User: The target is a DJ-1/PfpI domain-containing protein from Dinophyceae: MAEITVLVPVADDSEEIETACITDTLTRAGAKVVVASVMPNLQVKMSRGLKIVADCSIEDCAGKEWDAIVCPGGMPGAEHLRDSPALIELLKEQSKRSKVTAAMCASPAVVFSTHGLLPETATCYPNPKFKAMVPGWQEAQVVVDGHVITSQGPGTSLHFALKIVEKLFGKEKSEETAKAMLVDLH

The starting design is a 69-residue minibinder: GNEEMKEKIKEMIRKARKKLQEIAVASFFVYEKLEKAGLLSKEDEEEFEEKMQDLAGKNEFLMKLEKKL

Predicted structure:
Amino acid sequence: MAEITVLVPVADDSEEIETACITDTLTRAGAKVVVASVMPNLQVKMSRGLKIVADCSIEDCAGKEWDAIVCPGGMPGAEHLRDSPALIELLKEQSKRSKVTAAMCASPAVVFSTHGLLPETATCYPNPKFKAMVPGWQEAQVVVDGHVITSQGPGTSLHFALKIVEKLFGKEKSEETAKAMLVDLH
Amino acid sequence: GNEEMKEKIKEMIRKARKKLQEIAVASFFVYEKLEKAGLLSKEDEEEFEEKMQDLAGKNEFLMKLEKKL
Repeated sequence: MAEITVLVPVADDSEEIETACITDTLTRAGAKVVVASVMPNLQVKMSRGLKIVADCSIEDCAGKEWDAIVCPGGMPGAEHLRDSPALIELLKEQSKRSKVTAAMCASPAVVFSTHGLLPETATCYPNPKFKAMVPGWQEAQVVVDGHVITSQGPGTSLHFALKIVEKLFGKEKSEETAKAMLVDLH
Repeated sequence: GNEEMKEKIKEMIRKARKKLQEIAVASFFVYEKLEKAGLLSKEDEEEFEEKMQDLAGKNEFLMKLEKKL
């Protein structure tokens, strides 16, 4: 059985609820999750004060293949992600391979739109400045359009992560994972 | 034919929507720079939000027109 690998880039002021929901849910589903810092330091201070230590730098991830690359939001965390050349190259390569790219909250607008990574429909945190950057904005917790999965904010993080599980492992695995986490997908 | 004309118009709309997206992204960069430099009043911030809402509305309207085709 091939190992499913997921890259989760993080920065200072990335959103900790979103990041934790992504890493926790995907790990429960059986993915190998690599948390990579786009900052000079592996330790990052998240948007509401949580400190975490990434597994590696984003540069250590160059040239590797990923089943998914999943960007949390947070401000200015999303700006740091947007401004990381190594991360953007990985996202562009991922998109060329038609492999999963996912973003939530500020990141669909600040990271994906900026770099031409959005499909026809997507969502983001529903404020005017982000919505204007997302031309096919949908009022939905999670939007899937081809290989791109987007979501709105901290309160939609578990549904976002479980949709990624569905894409990578199938619907049965997603339902099992949701049940184990006491998340109602209905 | 009529279907070929509709597809050409859809493509024109998609291009217009992409230009609106590009303006929004560029505007956000300007806003970011001004904010970090401390050059925005509270009134400037409010007006920026209104103008970005206007841009989103124009994109939404074009999307509605595209769906008619």

Where do they meet?

Expert: Binder helix 1 lies against target V110, S113, T114, F130 and M133, with the target's charged E79 and R82 alongside. Helix 2 follows target P128, A132, P135 and G136. All structures and binding effects here are computed, not measured.

User: Binder Q21 hydrogen-bonds to target S113 and touches P135, while binder A56 rests on target A132. Would the Q21L, A56E variant bind more weakly than the start, or more strongly?

Expert: More weakly, the prediction says. L21 touches target M133 and P135 but loses the hydrogen bond. E56 gains a salt bridge to target K131, which apparently cannot compensate.

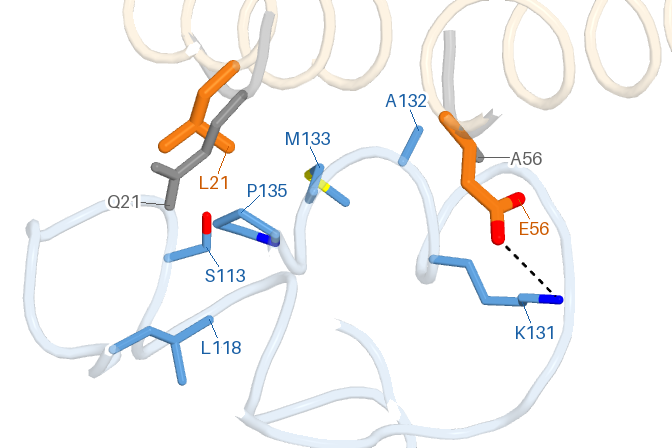
Q21L and A56E near target S113, K131 and M133, with old side chains gray, new ones orange and target residues blue. Dashes in these pictures mark polar contacts in a single prediction; a bond that most other predictions lack is treated as absent in the text.

User: Binder E49, N59 and M63 touch target P128, P135 and G136, respectively. Would you expect E49R, N59V and M63L to loosen the hold?

Expert: Yes, it is predicted to loosen. V59 keeps target P135, but R49 and L63 only graze the target, so thinner packing along helix 2 may be responsible.

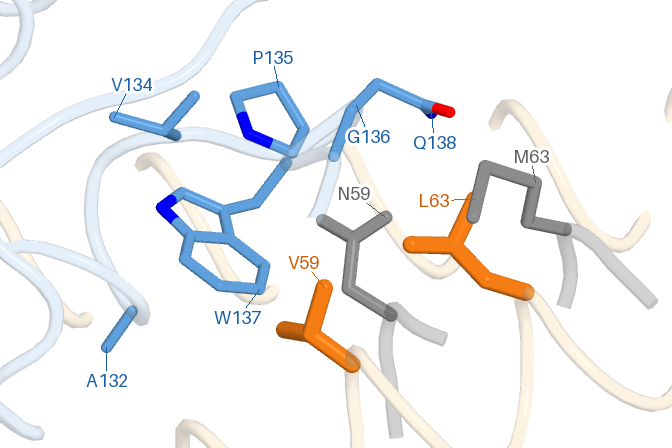
M63L and N59V beside target P135, G136 and W137.

User: Binder F28 nestles among target V110, K129, F130 and M133, and Q21 bonds to target S113. What is the expected outcome of Q21R with F28W?

Expert: Greatly diminished binding is expected. R21 shifts to target G116, W28 loses target V110, and binder A24 and V25 leave target M133. The larger side chains may lift helix 1 away.

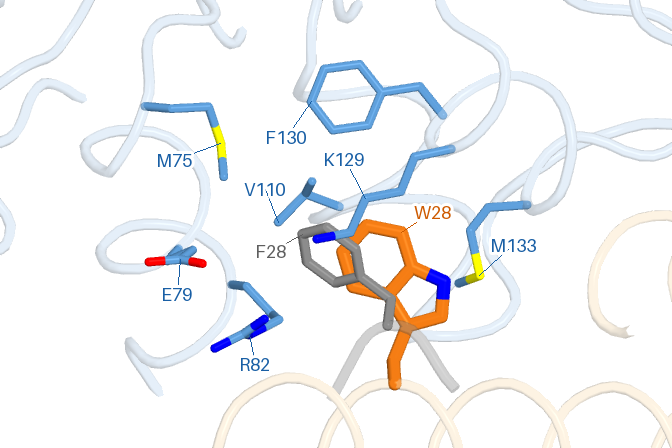
F28W among target V110, K129, F130 and M133.

User: Binder A24 sits on target A132 and M133, Y31 grazes target K129, and K36 forms a salt bridge with target E79. Would A24V, Y31F and K36Y make binding weaker or stronger?

Expert: Much weaker, as modelled. F31 remains peripheral and Y36 hydrogen-bonds to target E79. V24 loses target A132, and binder F28 loses target V110 and F130, suggesting that valine crowds a close fit.

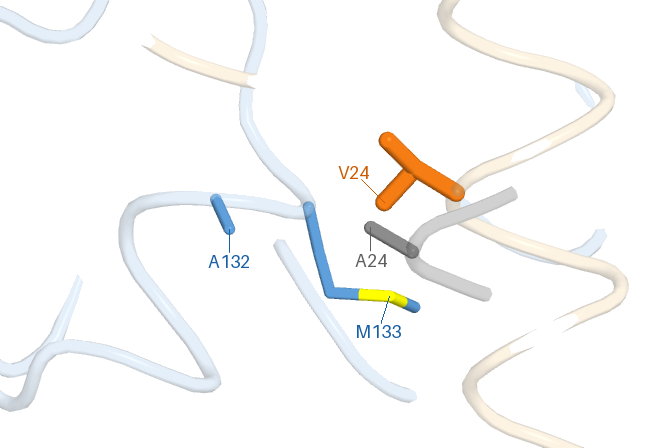
A24V against target A132 and M133.

User: Binder R17 bonds to the backbone of target P135, and E32 pairs with target R82 near the like-charged E79. Would R17S and E32I, with A24N over target A132 and M133, loosen the hold?

Expert: Yes, the predicted hold loosens sharply. No reliable pose emerges, so contacts cannot explain why.

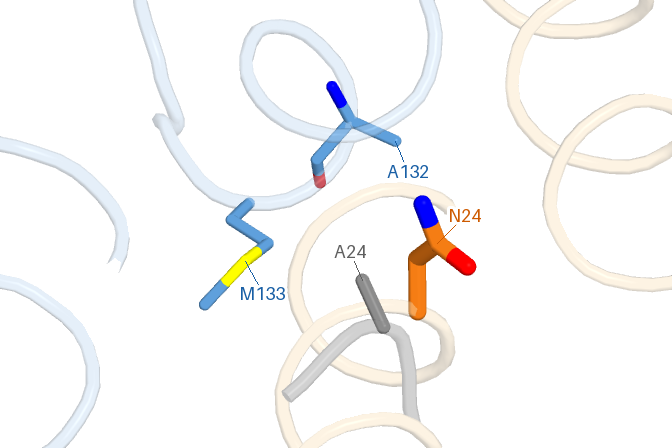
A24N with target A132 and M133.

User: What is expected from Q21M and A24M, where the old residues touch target S113 and P135, and A132 and M133, respectively?

Expert: A large drop in predicted binding. Both methionines reach target M133, but the S113 bond disappears and binder F28 again loses target V110 and F130. Bulk at position 24 may displace the helix.

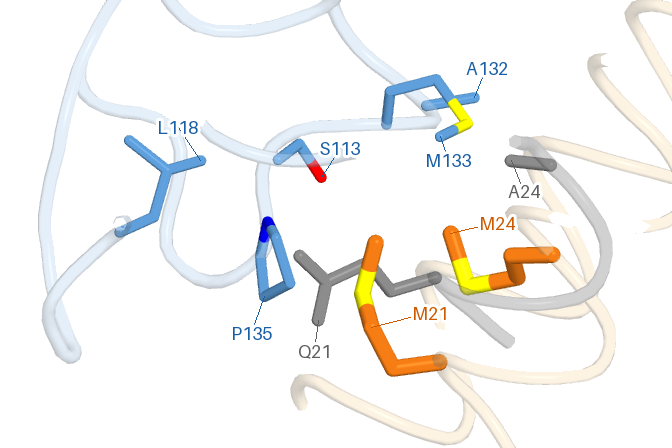
Q21M and A24M near target S113, A132, M133 and P135.

User: Binder V25 touches target S113, T114 and M133, Q21 bonds to target S113, and M52 covers target P128, K129 and A132. Would Q21W, V25T and M52Q bind more weakly or more strongly?

Expert: More weakly, by prediction. W21 still bonds to target S113 and adds a bond to the M133 backbone, while Q52 keeps methionine's partners. T25 hardly reaches the target, so lost hydrophobic packing there is a plausible cause.

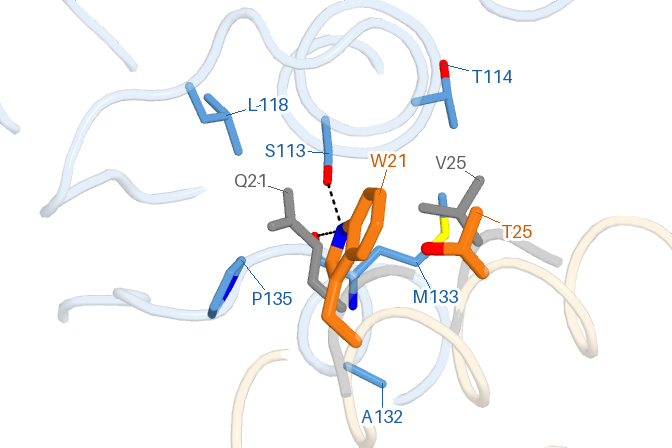
Q21W and V25T beside target S113, T114 and M133.

User: Binder V25 and F28 share target M133, and R17 bonds to target P135. Would you expect R17M, V25T and F28Q to loosen the hold?

Expert: Yes, a severe loosening is predicted. There is no trustworthy pose to inspect, though making two hydrophobic contact residues polar could be costly.

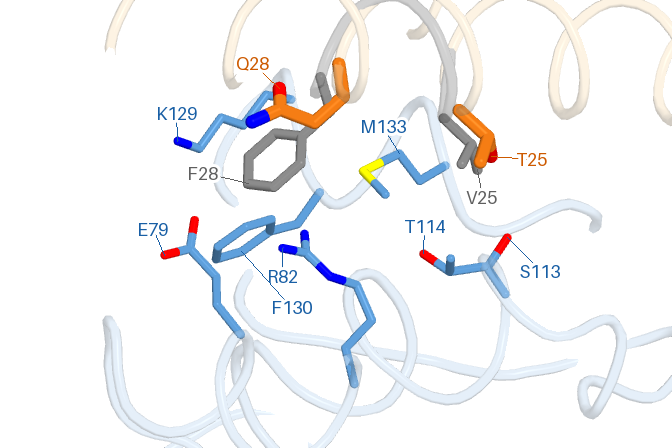
F28Q and V25T with target T114, F130 and M133.

User: Binder Q53 touches target P128, L55 skims target A132, and R17 has its backbone bond. What is the expected outcome of R17W, Q53K and L55F?

Expert: Much poorer computed binding. The binder's placement is uncertain, leaving the cause unresolved. The starting design remains the current lead.

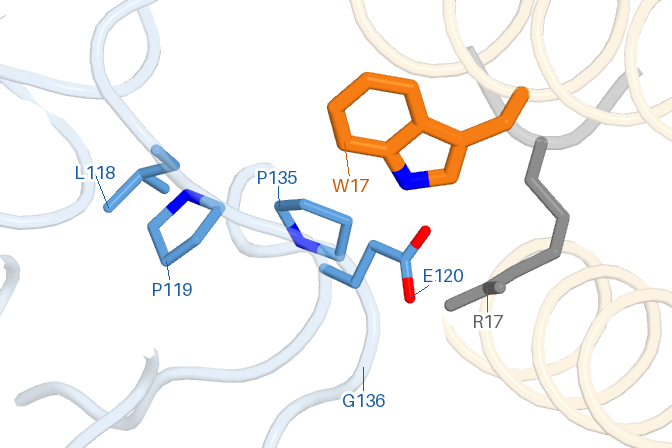
R17W near target E120, P135 and G136.

User: Binder A24 contacts target A132 and M133, while binder E49 and N59 meet target P128 and P135. Would A24G, E49K and N59Q make binding weaker or stronger?

Expert: Weaker, as computed. Q59 keeps target P135, but G24 and K49 scarcely reach their partners. Glycine may leave a gap where larger residues crowd, suggesting that alanine's methyl group suits the space at position 24.

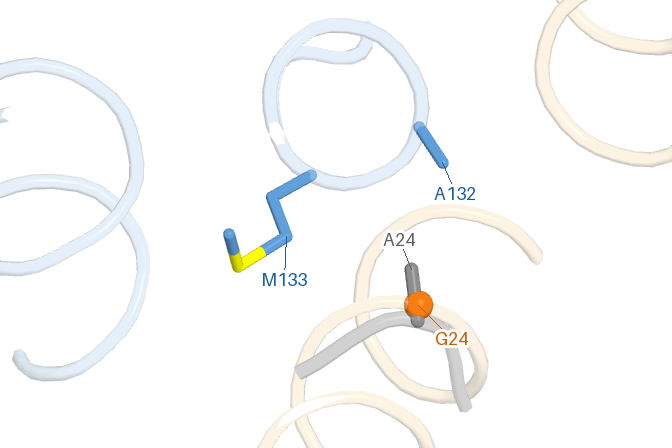
A24G beside target A132 and M133.

User: Binder R17 bonds to target P135, and binder F28 lies against target V110, K129, F130 and M133. Would you expect R17K and F28Y to loosen the hold?

Expert: No, the predicted hold tightens, and this variant becomes the current lead. K17 rests against target P135 without the bond. Y28 keeps the ring's contacts and hydrogen-bonds to target E79. Its hydroxyl probably adds a polar anchor without disturbing the fit, although neither change is tested alone.

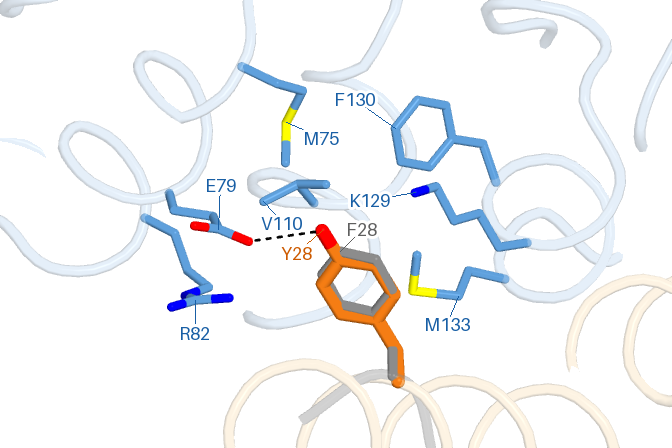
F28Y among target E79, V110, F130 and M133.

User: In that lead, binder F29 touches target R82 and T114, while binder N59 and M63 touch target P135 and G136. What is the expected outcome of F29L, N59A and M63Q?

Expert: Improved binding is predicted, so all three changes join the current lead. L29 retains only target R82, and A59 stays on target P135. Q63 keeps target G136 and hydrogen-bonds to target Q138 and the W137 backbone. An amide can engage this loop's polar groups as methionine cannot, which may contribute to the gain.

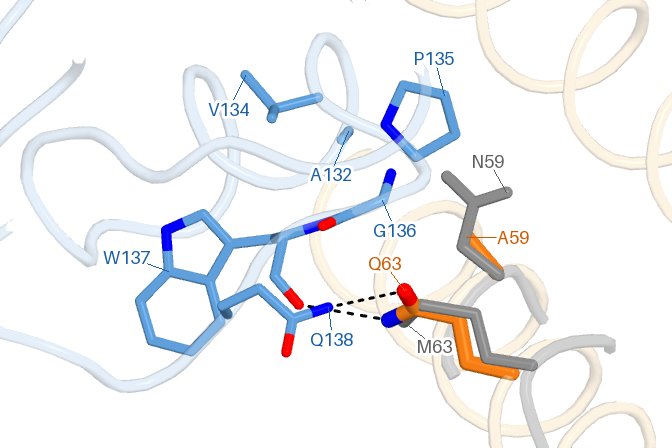
M63Q and N59A beside target P135, G136, W137 and Q138.

User: Binder M52 covers target P128, K129 and A132, binder A56 now touches target K131 and A132, and binder E3 has no lasting contact. Would the E3N, M52W, A56V variant bind more weakly than the current lead, or more strongly?

Expert: More strongly, as modelled, making it the current lead. N3 still has no regular partner. W52 keeps methionine's contacts, V56 adds target P128, and binder L55 settles on target A132. Binder Q63 gains a bond to the target P135 backbone, while Y28 loses target K129. The larger hydrophobic side chains may cover this target helix more fully, though their separate effects are unknown.

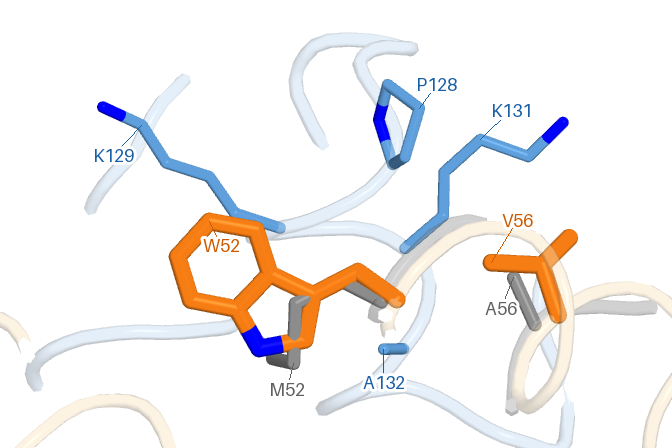
M52W and A56V against target P128, K129, K131 and A132.

User: Binder E49 rests on target P128, and binder E66 sits near the like-charged target E120. Would you expect E49K and E66D to loosen the hold?

Expert: Yes, the computed hold is far looser. Without a dependable pose, the reason stays open, and neither change is kept.

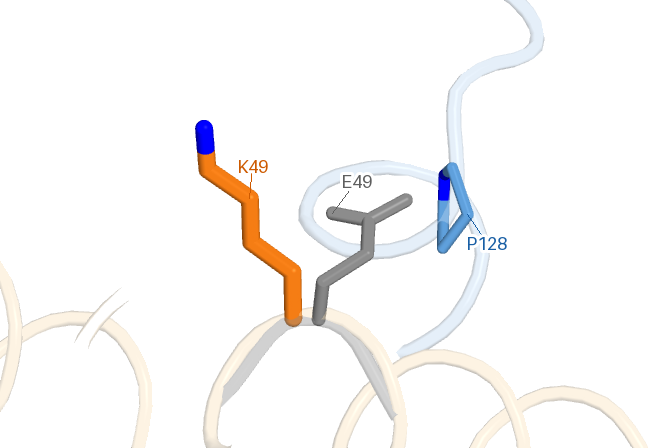
E49K near target P128, with the variant laid onto the earlier design's pose.

User: Binder L20 brushes target A132, E49 touches target P128, and Y28 bonds to target E79 while contacting V110, F130 and M133. What is expected from L20F, Y28F and E49D?

Expert: Diminished binding is predicted. F20 and D49 make only glancing contact. F28 regains target K129 but loses F130 and the E79 bond. That fits a useful role for the tyrosine hydroxyl, without isolating it.

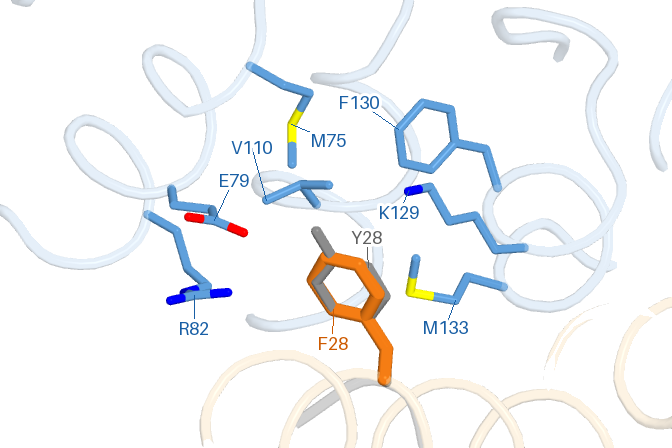
Y28F among target E79, V110, K129, F130 and M133.

User: Which design comes out best overall?

Expert: The one carrying E3N, R17K, F28Y, F29L, M52W, A56V, N59A and M63Q. It is predicted to bind far better than the start, with a confidently modelled interface.

Its sequence is: GNNEMKEKIKEMIRKAKKKLQEIAVASYLVYEKLEKAGLLSKEDEEEFEEKWQDLVGKAEFLQKLEKKL

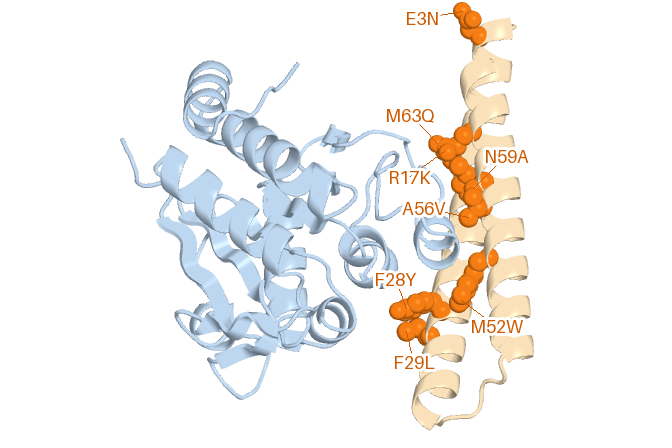
The final complex, with the target pale blue, the binder pale orange and side chains that differ from the start as orange spheres.

User: What does this target want from a binder?

Expert: On helix 1, the predictions favor a close fit around target M133: alanine at binder position 24, hydrophobic valine at 25, and a tyrosine at 28 that packs against target V110 and F130 while bonding to E79. Binder Q21 and E32 flank this core with polar links to target S113 and R82.

On helix 2, they favor hydrophobic W52 and V56 over target P128 and A132, a small residue at binder position 59, and glutamine at 63 to hydrogen-bond with the target loop from P135 to Q138.

They disfavor enlarging or shrinking binder A24, threonine at 25, and tryptophan or glutamine at 28. Every variant replacing binder Q21 or E49 also has weaker predicted binding. Because the changes always come in groups, each of these preferences is an inference.